# Shaping an antibody against a DUF3781 protein

Target, a DUF3781 domain-containing protein from the Terrabacteria group: MNIGDFLNRKLWENDMMSDRVILIDNIDEIHTTEMGADRIRRNLKLENVDVVEYCKDKIMDENCHIYRQGKNWYCEIDSVKITVNYYSYTIITAHIIK

Starting antibody Fv: VH: QVQLVQSGAEVKKPGSSVKVSCKASGYAIDYFLISWVRQAPGQGLEYLGIIAIYDGDANYNEKFKGRVTITADKSTSTAYMELSSLRSEDTAVYYCARVQLPFGDITANLAVWGQGTMVTVSS VL: DVVMTQSPLSLPVTLGQPASISCRSSQSLDPNSGSSGLYWFQQRPGQSPRRLIYKFSNRSSGVPDRFSGSGSGTDFTLKISRVEAEDVGVYYCMQSNDDSVTFGQGTKLEIK

Computed backbone of the complex, before any changes:
């Protein structure tokens, strides 16, 4: 088995196991825009907080439910829903779920 | 943050074996792919192989197949590389490096590296 | 196997000036294949390698934008737009495909 076949097999195994694993494996790529950060801060009622680090901490929490649908990751924990673009890892939005 | 911490330097005689460890820490460790690369003094880098910590499944550079054995201990999040029948030309710094498989990158992309382990083979 | 050839092997540069390092592959590399890639690494004195560029032209997280990768086919270039003292070290190109992982011999960047 060449290395390409080996890596493809491991990628497929990871995909079938958890959307969570893929997103967390790329957690350091997560970012947002200045305006996005301001909007998320307002939506989540956060003060004096690095919004990107706050969202990363929530996503990395073992109780966070992470799933992919369409072009986005959806991350739900503690009545918070964080939406991350699947291809760019941009935090599109975050809000409190009612 | 992902970190790879390797075992200390070793001095070995020709014909013996060496086993280098690489302990992974961080998140999602169970799904780590760990590669091994070596660097002889004054020379380039040479790929040895890769292992999945999750299941212990390994793939080898054909050049080293038969002399190199790569293993993992999932319970300690540690990968091992053992090189047998050592010769003076095996003197090198041995690195472990993590491969990440983001969408569109199914390669030995060596995203994060350990600090290296010097192995000296001399009479 | 794909042979990677770097030039120059030694590159003395004045602080603040640009630097350019060439890497040639013995086979064409396909940028449209997910299983083919071209990478650049920096190894500072006494340190392990650090990935600068992945998949031909993408900067790794935390790499300053004065570093850029370019090229196609068999000819690839790492450019540093303005060399800083911290850039001293050895730079390696690497290719990964389905069959092999191979490195260039390295380019030592020094401040003159």
């Amino acid at each position: 088995m060449n290395i390409g076949d080996f890596l493809n097999r491991k990628l497929w195994e990871n995909d079938m196991m958890s959307d969570r694993v893929i997103l967390i494996d790329n957690i350091d790529e997560i970012h947002t825009t200045e305006m996005g950060a301001d909007r998320i801060r307002r939506n989540l009622k956060l003060e004096n907080v690095d919004v990107v680090e706050y969202c990363k901490d929530k996503i990395m929490d073992e109780n966070c439910h992470i799933y992919r649908q369409g072009k986005n990751w959806y991350c739900e924990i503690d009545s918070v829903k964080i939406t991350v673009n699947y291809y760019s890892y941009t935090i599109i939005t975050a809000h409190i779920i009612k | 943050q992902v970190q790879l911490v390797q075992s200390g330097a070793e001095v070995k005689k020709p014909g013996s074996s060496v086993k280098v460890s690489c302990k992974a820490s961080g998140y999602a460790i169970d799904y780590f792919l760990i590669s091994w690369v070596r660097q002889a003094p004054g020379q380039g880098l040479e790929y040895l192989g890769i292992i999945a910590i999750y299941d212990g499944d390994a793939n080898y550079n054909e050049k080293f197949k038969g002399r190199v054995t790569i293993t993992a201990d999932k319970s300690t999040s540690t990968a091992y590389m053992e090189l047998s029948s050592l010769r003076s030309e095996d003197t090198a710094v041995y690195y472990c490096a993590r491969v990440q498989l983001p969408f569109g990158d199914i390669t030995a992309n060596l995203a994060v590296w350990g600090q290296g382990t010097m192995v000296t083979v001399s009479s | 196997d794909v042979v990677m050839t770097q030039s120059p092997l030694s590159l003395p540069v004045t602080l603040g000036q640009p630097a350019s390092i060439s890497c040639r592959s013995s086979q064409s590399l396909d940028p449209n294949s997910g299983s083919s890639g071209l990478y650049w690494f920096q190894q500072r004195p006494g340190q392990s390698p650090r990935r600068l560029i992945y998949k031909f032209s993408n900067r790794s997280s935390g790499v300053p934008d004065r570093f850029s990768g370019s090229g196609s086919g068999t000819d690839f270039t790492l450019k540093i737009s303005r060399v800083e003292a911290e850039d001293v070290g050895v730079y390696y190109c690497m290719q990964s495909n389905d069959d092999s992982v191979t490195f260039g011999q390295g380019t030592k960047l020094e401040i003159k």

The antibody covers a largely helical site, with hydrophobic target residues F6, L7 and L11, charged K10 and D25, and a loop bearing Y86 and Y87. Antibody residues are marked heavy or light and numbered sequentially along each chain. All structures and binding effects are computed, not measured, and may be mistaken. Each trial mutates the best design so far, called the parent sequence.

## The CDR3 loops and CDR-H2

Heavy D57 contacts target F6 and K10, heavy F103 meets Y86 and Y87, and heavy I106 covers L7, N8 and L11. Do heavy D57E, F103P and I106T weaken the interaction? No, the predicted interaction is essentially unaffected, and the parent sequence stays. Heavy E57 adds a salt bridge to target R9, the proline trades Y87 for Y89, and the threonine keeps the same neighbors. Gains and losses may cancel.

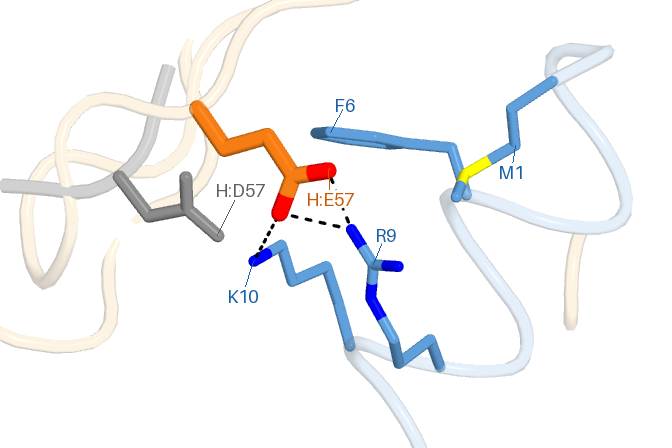
Heavy D57E beside target F6, R9 and K10, with the old side chain gray, the new orange and the target blue. Here and below, any dashes link polar atoms that lie close in one sampled model; only those that persist from model to model count as bonds in the text.

Heavy P102 has no stable target contact. Is binding better after heavy P102R, or not? Better, the prediction says, and the mutation is kept. The arginine forms a salt bridge with target E29 and rests against Y89, while heavy F103 gains target W12, R68 and W73. Both charge pairing and a better-seated ring probably help.

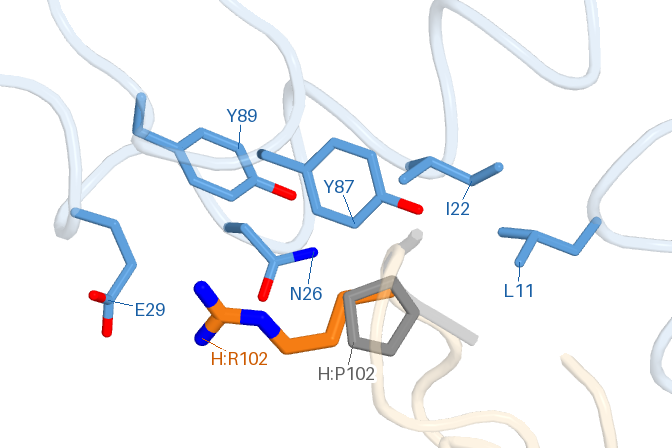
Heavy P102R near target E29, Y87 and Y89.

Light D98 lies against target G4 and makes backbone hydrogen bonds with I3 and G4. Will light D98N let the antibody engage more strongly? No, about as strongly in the model, so it is not adopted. The same contacts persist, presumably because backbone bonds need no side-chain charge.

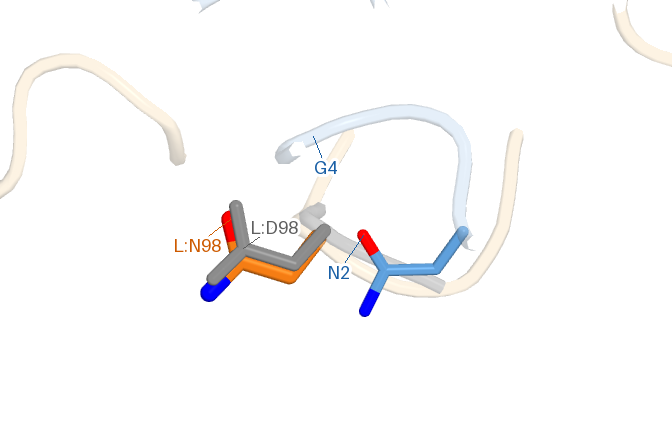
Light D98N beside target N2 and G4.

Heavy Y54 grazes target K10, with which heavy D57 forms a salt bridge. Do heavy Y54K and D57E impair binding? No, they improve predicted binding, and both carry forward. The lysine just reaches target D15, while the glutamate keeps F6 and pairs with both R9 and K10. Better charge matching is plausible, though neither mutation is tested alone.

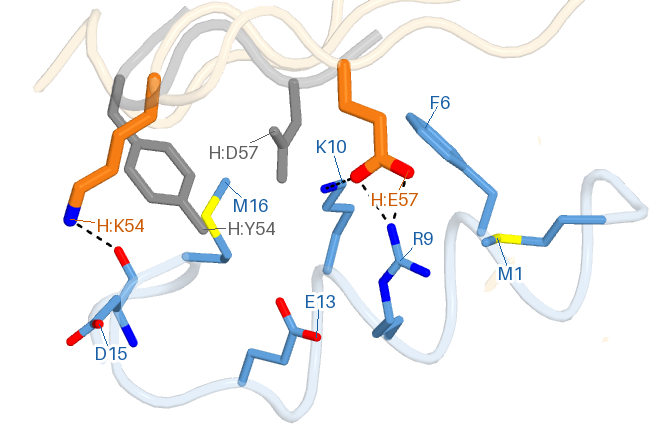
Heavy Y54K and D57E near target R9, K10, E13 and D15.

## CDR-H1 and the edges of the site

Heavy Y31 lies over target M17, S18 and V21, and heavy R98 pairs with target D25. Do heavy Y31N and R98N weaken the interaction? Yes, the predicted interaction is far weaker, and both are discarded. The variant cannot be placed reliably on the target, so lost aromatic packing and a lost salt bridge are only likely causes.

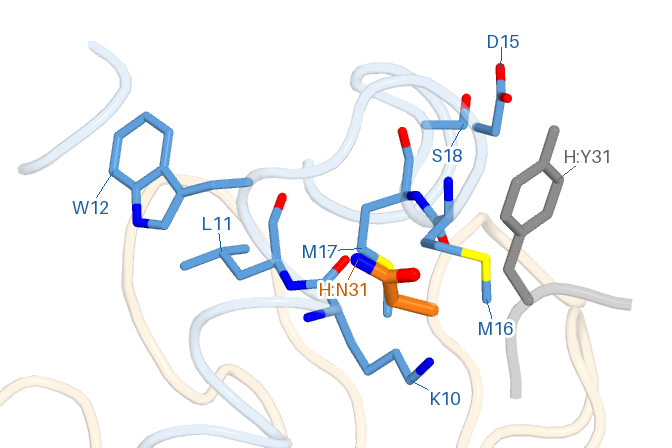
Heavy Y31N, overlaid on the parent sequence's pose, near target M16, M17 and S18.

Heavy A28 touches target V21, and light D99 hydrogen-bonds to target N2. Is binding better after heavy A28G and light D99Y, or not? Better, yes, as computed, and both join the parent sequence. The glycine only skims target V21, the tyrosine leans on N2, and heavy Q100 loses its hydrogen bond to target N26. The ring's packing may outweigh these losses, but the contacts leave that unsettled.

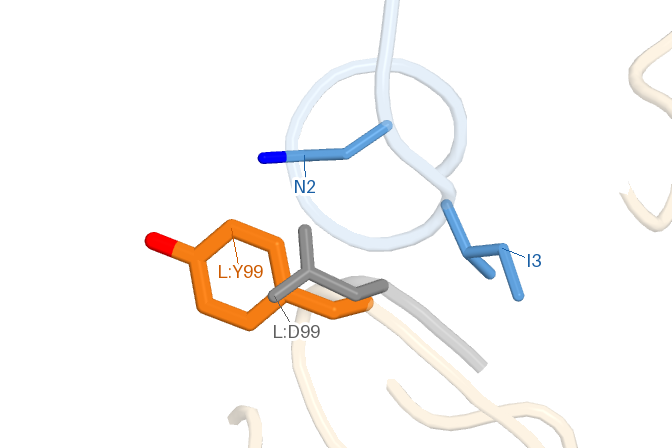
Light D99Y beside target N2 and I3.

Heavy G104 and light S61 just brush target Y87 and D28, respectively. Will heavy G104Q and light S61Y let the antibody engage more strongly? No, far less strongly by prediction, so neither is kept. The glutamine meets target Y87 and the tyrosine meets H31, but heavy Y27 loses target V21 and its hydrogen bond to R20. Added bulk may push the antibody out of position.

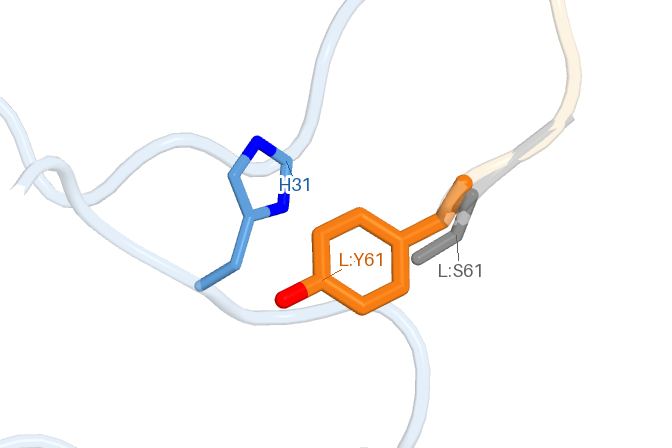
Light S61Y near target H31, with the earlier antibody overlaid on the new pose.

## The tip of CDR-H3

Heavy F103 now nestles among target L11, W12, I22, R68, W73, Y86 and Y87. Does heavy F103V impair binding? Yes, modelled binding is impaired, and phenylalanine stays. Valine retains only target Y86, and is probably too short to fill this largely aromatic pocket.

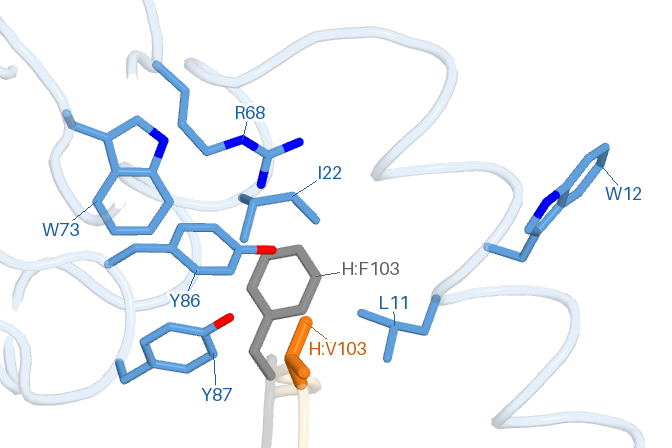
Heavy F103V among target W12, W73, Y86 and Y87.

Heavy F103 occupies that pocket, while heavy Y27 contacts target R20, V21 and I24, hydrogen-bonding to R20. Do heavy Y27F and F103I weaken the interaction? Yes, they are predicted to weaken it, and are dropped. Heavy F27, lacking the hydroxyl, loses target R20, and the isoleucine reaches only W12, Y86 and Y87. Either loss could matter.

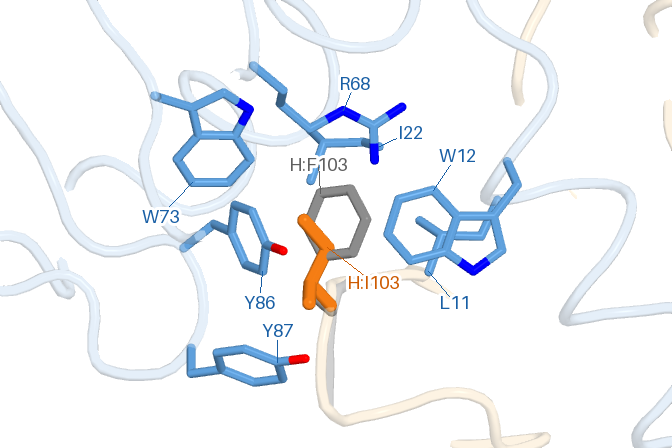
Heavy F103I among target W12, W73, Y86 and Y87.

## The flanks of the heavy-chain loops

Heavy F32 makes no lasting contact, heavy I106 covers target L7, N8 and L11, and heavy A108 grazes L7. Is binding better after heavy F32W, I106T and A108V, or not? Better in the model, and all three are retained. The tryptophan brushes target V21, the threonine sits against G4 and N8, and the valine skims I3 and L7. Target D15 gains a hydrogen bond from heavy Y31 and a salt bridge from heavy K54, so the benefit may be indirect.

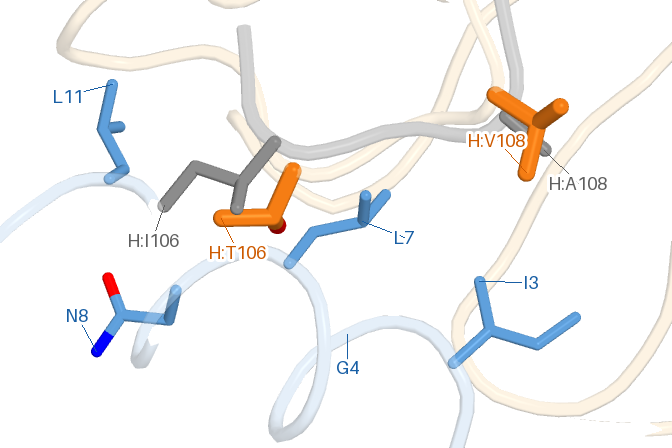
Heavy I106T and A108V near target I3, G4, L7 and N8.

Neither heavy I29 nor heavy I53 consistently touches the target. Will heavy I29A and I53L let the antibody engage more strongly? Yes, stronger engagement is predicted, and both enter the parent sequence. Neither makes steady contact afterward, but heavy L101 gains target I22 and heavy R102 hydrogen-bonds to the backbone of target Y87. The loops may settle differently, since direct contacts offer no explanation.

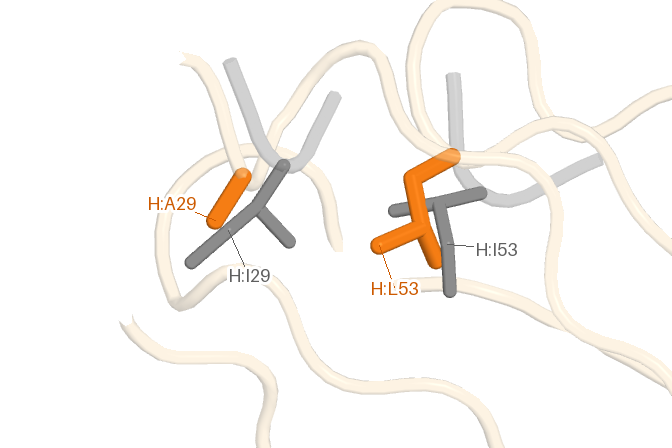
Heavy I29A and I53L, with no target residue close enough to draw.

## The aromatic pocket and the target's N-terminus

Heavy Y27 contacts target M17, R20 and I24, heavy F103 fills its pocket, and heavy T106 meets target G4 and N8. Do heavy Y27E, F103V and T106N impair binding? Yes, predicted binding suffers, and the parent sequence stands. The glutamate forms a salt bridge with target R20 but gives up the ring's packing. The valine keeps only target L11, W12 and Y86, and the asparagine only G4. One new charge pair apparently cannot replace so much surface.

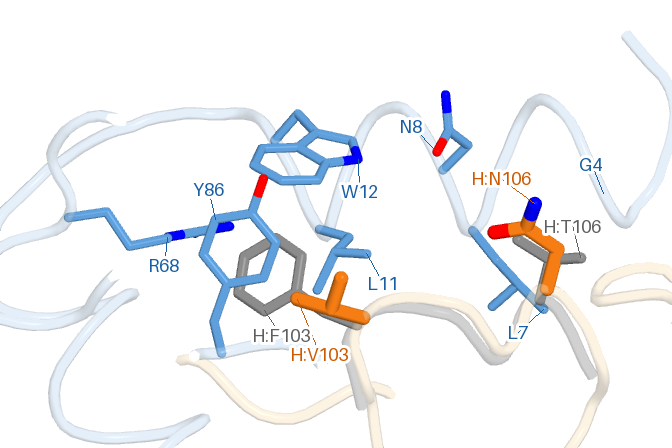
Heavy F103V and T106N near target G4, N8, W12 and Y86.

With heavy F103 in the pocket and light Y99 against target N2, do heavy F103P and light Y99D weaken the interaction? Yes, severely in the prediction, and both are rejected. The proline holds only target Y86, and the aspartate scarcely reaches N2 and I3. Heavy K54 also loses its salt bridges to target E13 and D15, suggesting a wider shift.

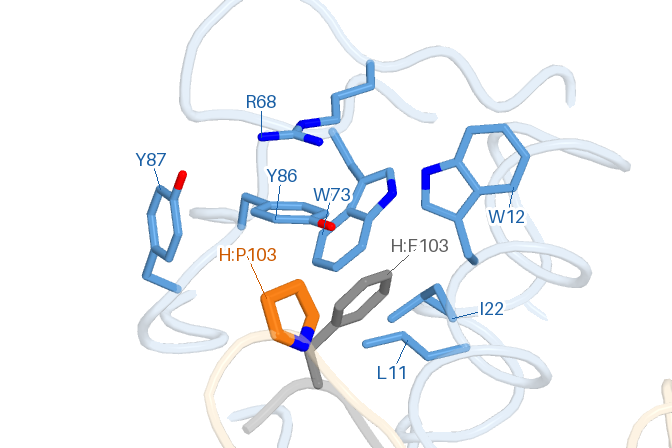
Heavy F103P among target W12, R68, W73 and Y86.

Starting from the same filled pocket, is binding better after heavy F103P alone, or not? Not better: it is predicted to be far worse, and is set aside. Proline touches only target L11, Y86 and Y87, and heavy K54 again loses both salt bridges. This mutation therefore suffices for a large loss. The first trial may tolerate it because the ring, before heavy P102R, has less contact to lose.

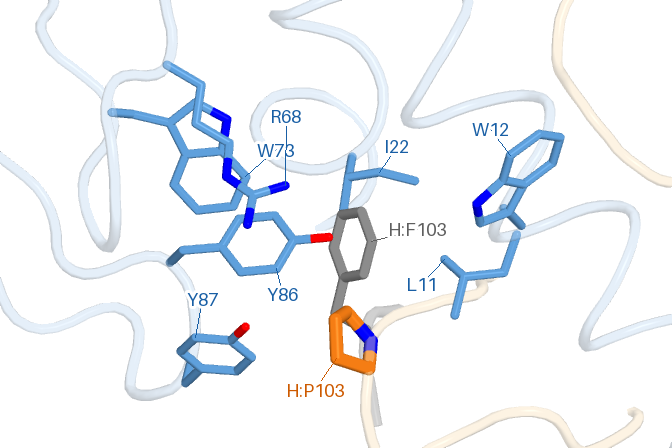
Heavy F103P alone, near target L11, W12, Y86 and Y87.

Heavy T106 rests on target G4 and N8, and light Y99 on target N2. Will heavy T106H and light Y99N let the antibody engage more strongly? No, less strongly as modelled, so neither carries forward. The histidine keeps only target N8, while the asparagine grazes N2 and I3. Looser packing at the N-terminus is a plausible cause.

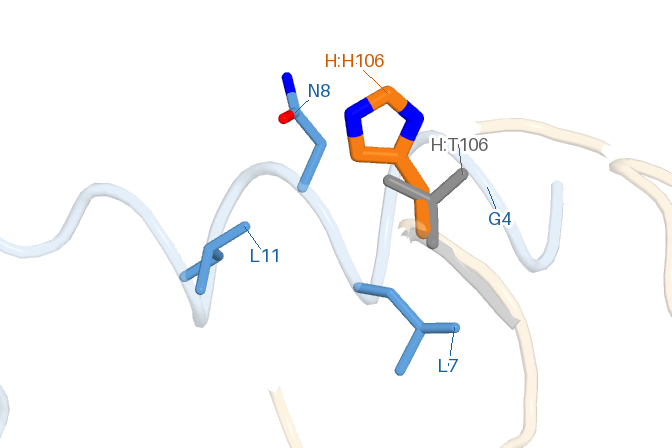
Heavy T106H beside target G4, L7, N8 and L11.

## What the target wants

The best design, predicted to bind far better than the start, is: VH: QVQLVQSGAEVKKPGSSVKVSCKASGYGADYWLISWVRQAPGQGLEYLGIIALKDGEANYNEKFKGRVTITADKSTSTAYMELSSLRSEDTAVYYCARVQLRFGDTTVNLAVWGQGTMVTVSS VL: DVVMTQSPLSLPVTLGQPASISCRSSQSLDPNSGSSGLYWFQQRPGQSPRRLIYKFSNRSSGVPDRFSGSGSGTDFTLKISRVEAEDVGVYYCMQSNDYSVTFGQGTKLEIK

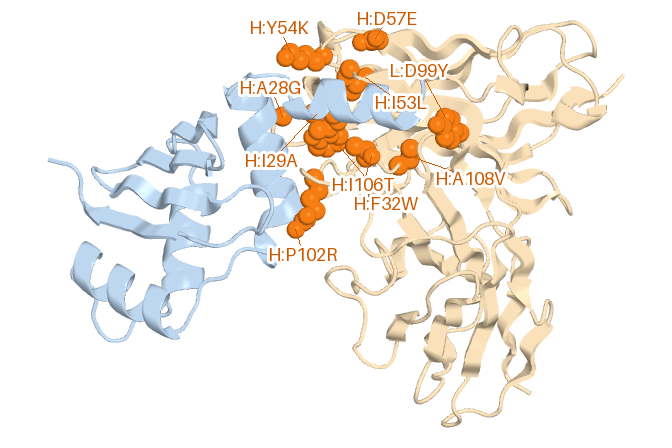
The final complex, with the target pale blue, the antibody pale orange and side chains that differ from the start as orange spheres.

The predictions favor phenylalanine at heavy 103, filling the pocket around target W12, W73 and Y86, beside an arginine at heavy 102 that pairs with target E29. Single mutations support both choices.

Combined mutations suggest matching the other charges too: heavy K54 with target E13 and D15, heavy E57 with target R9 and K10, and heavy R98 with target D25. The favored designs also place tyrosines at heavy 27 and 31 along the target's M17–I24 stretch, with compact heavy T106 and aromatic light Y99 near its N-terminus. Light 98 bonds through its backbone and accepts aspartate or asparagine.

The predictions disfavor valine, isoleucine and especially proline at heavy 103 once the ring is seated. They also argue against shortening heavy Y31 and R98 together, or enlarging heavy G104 and light S61 together.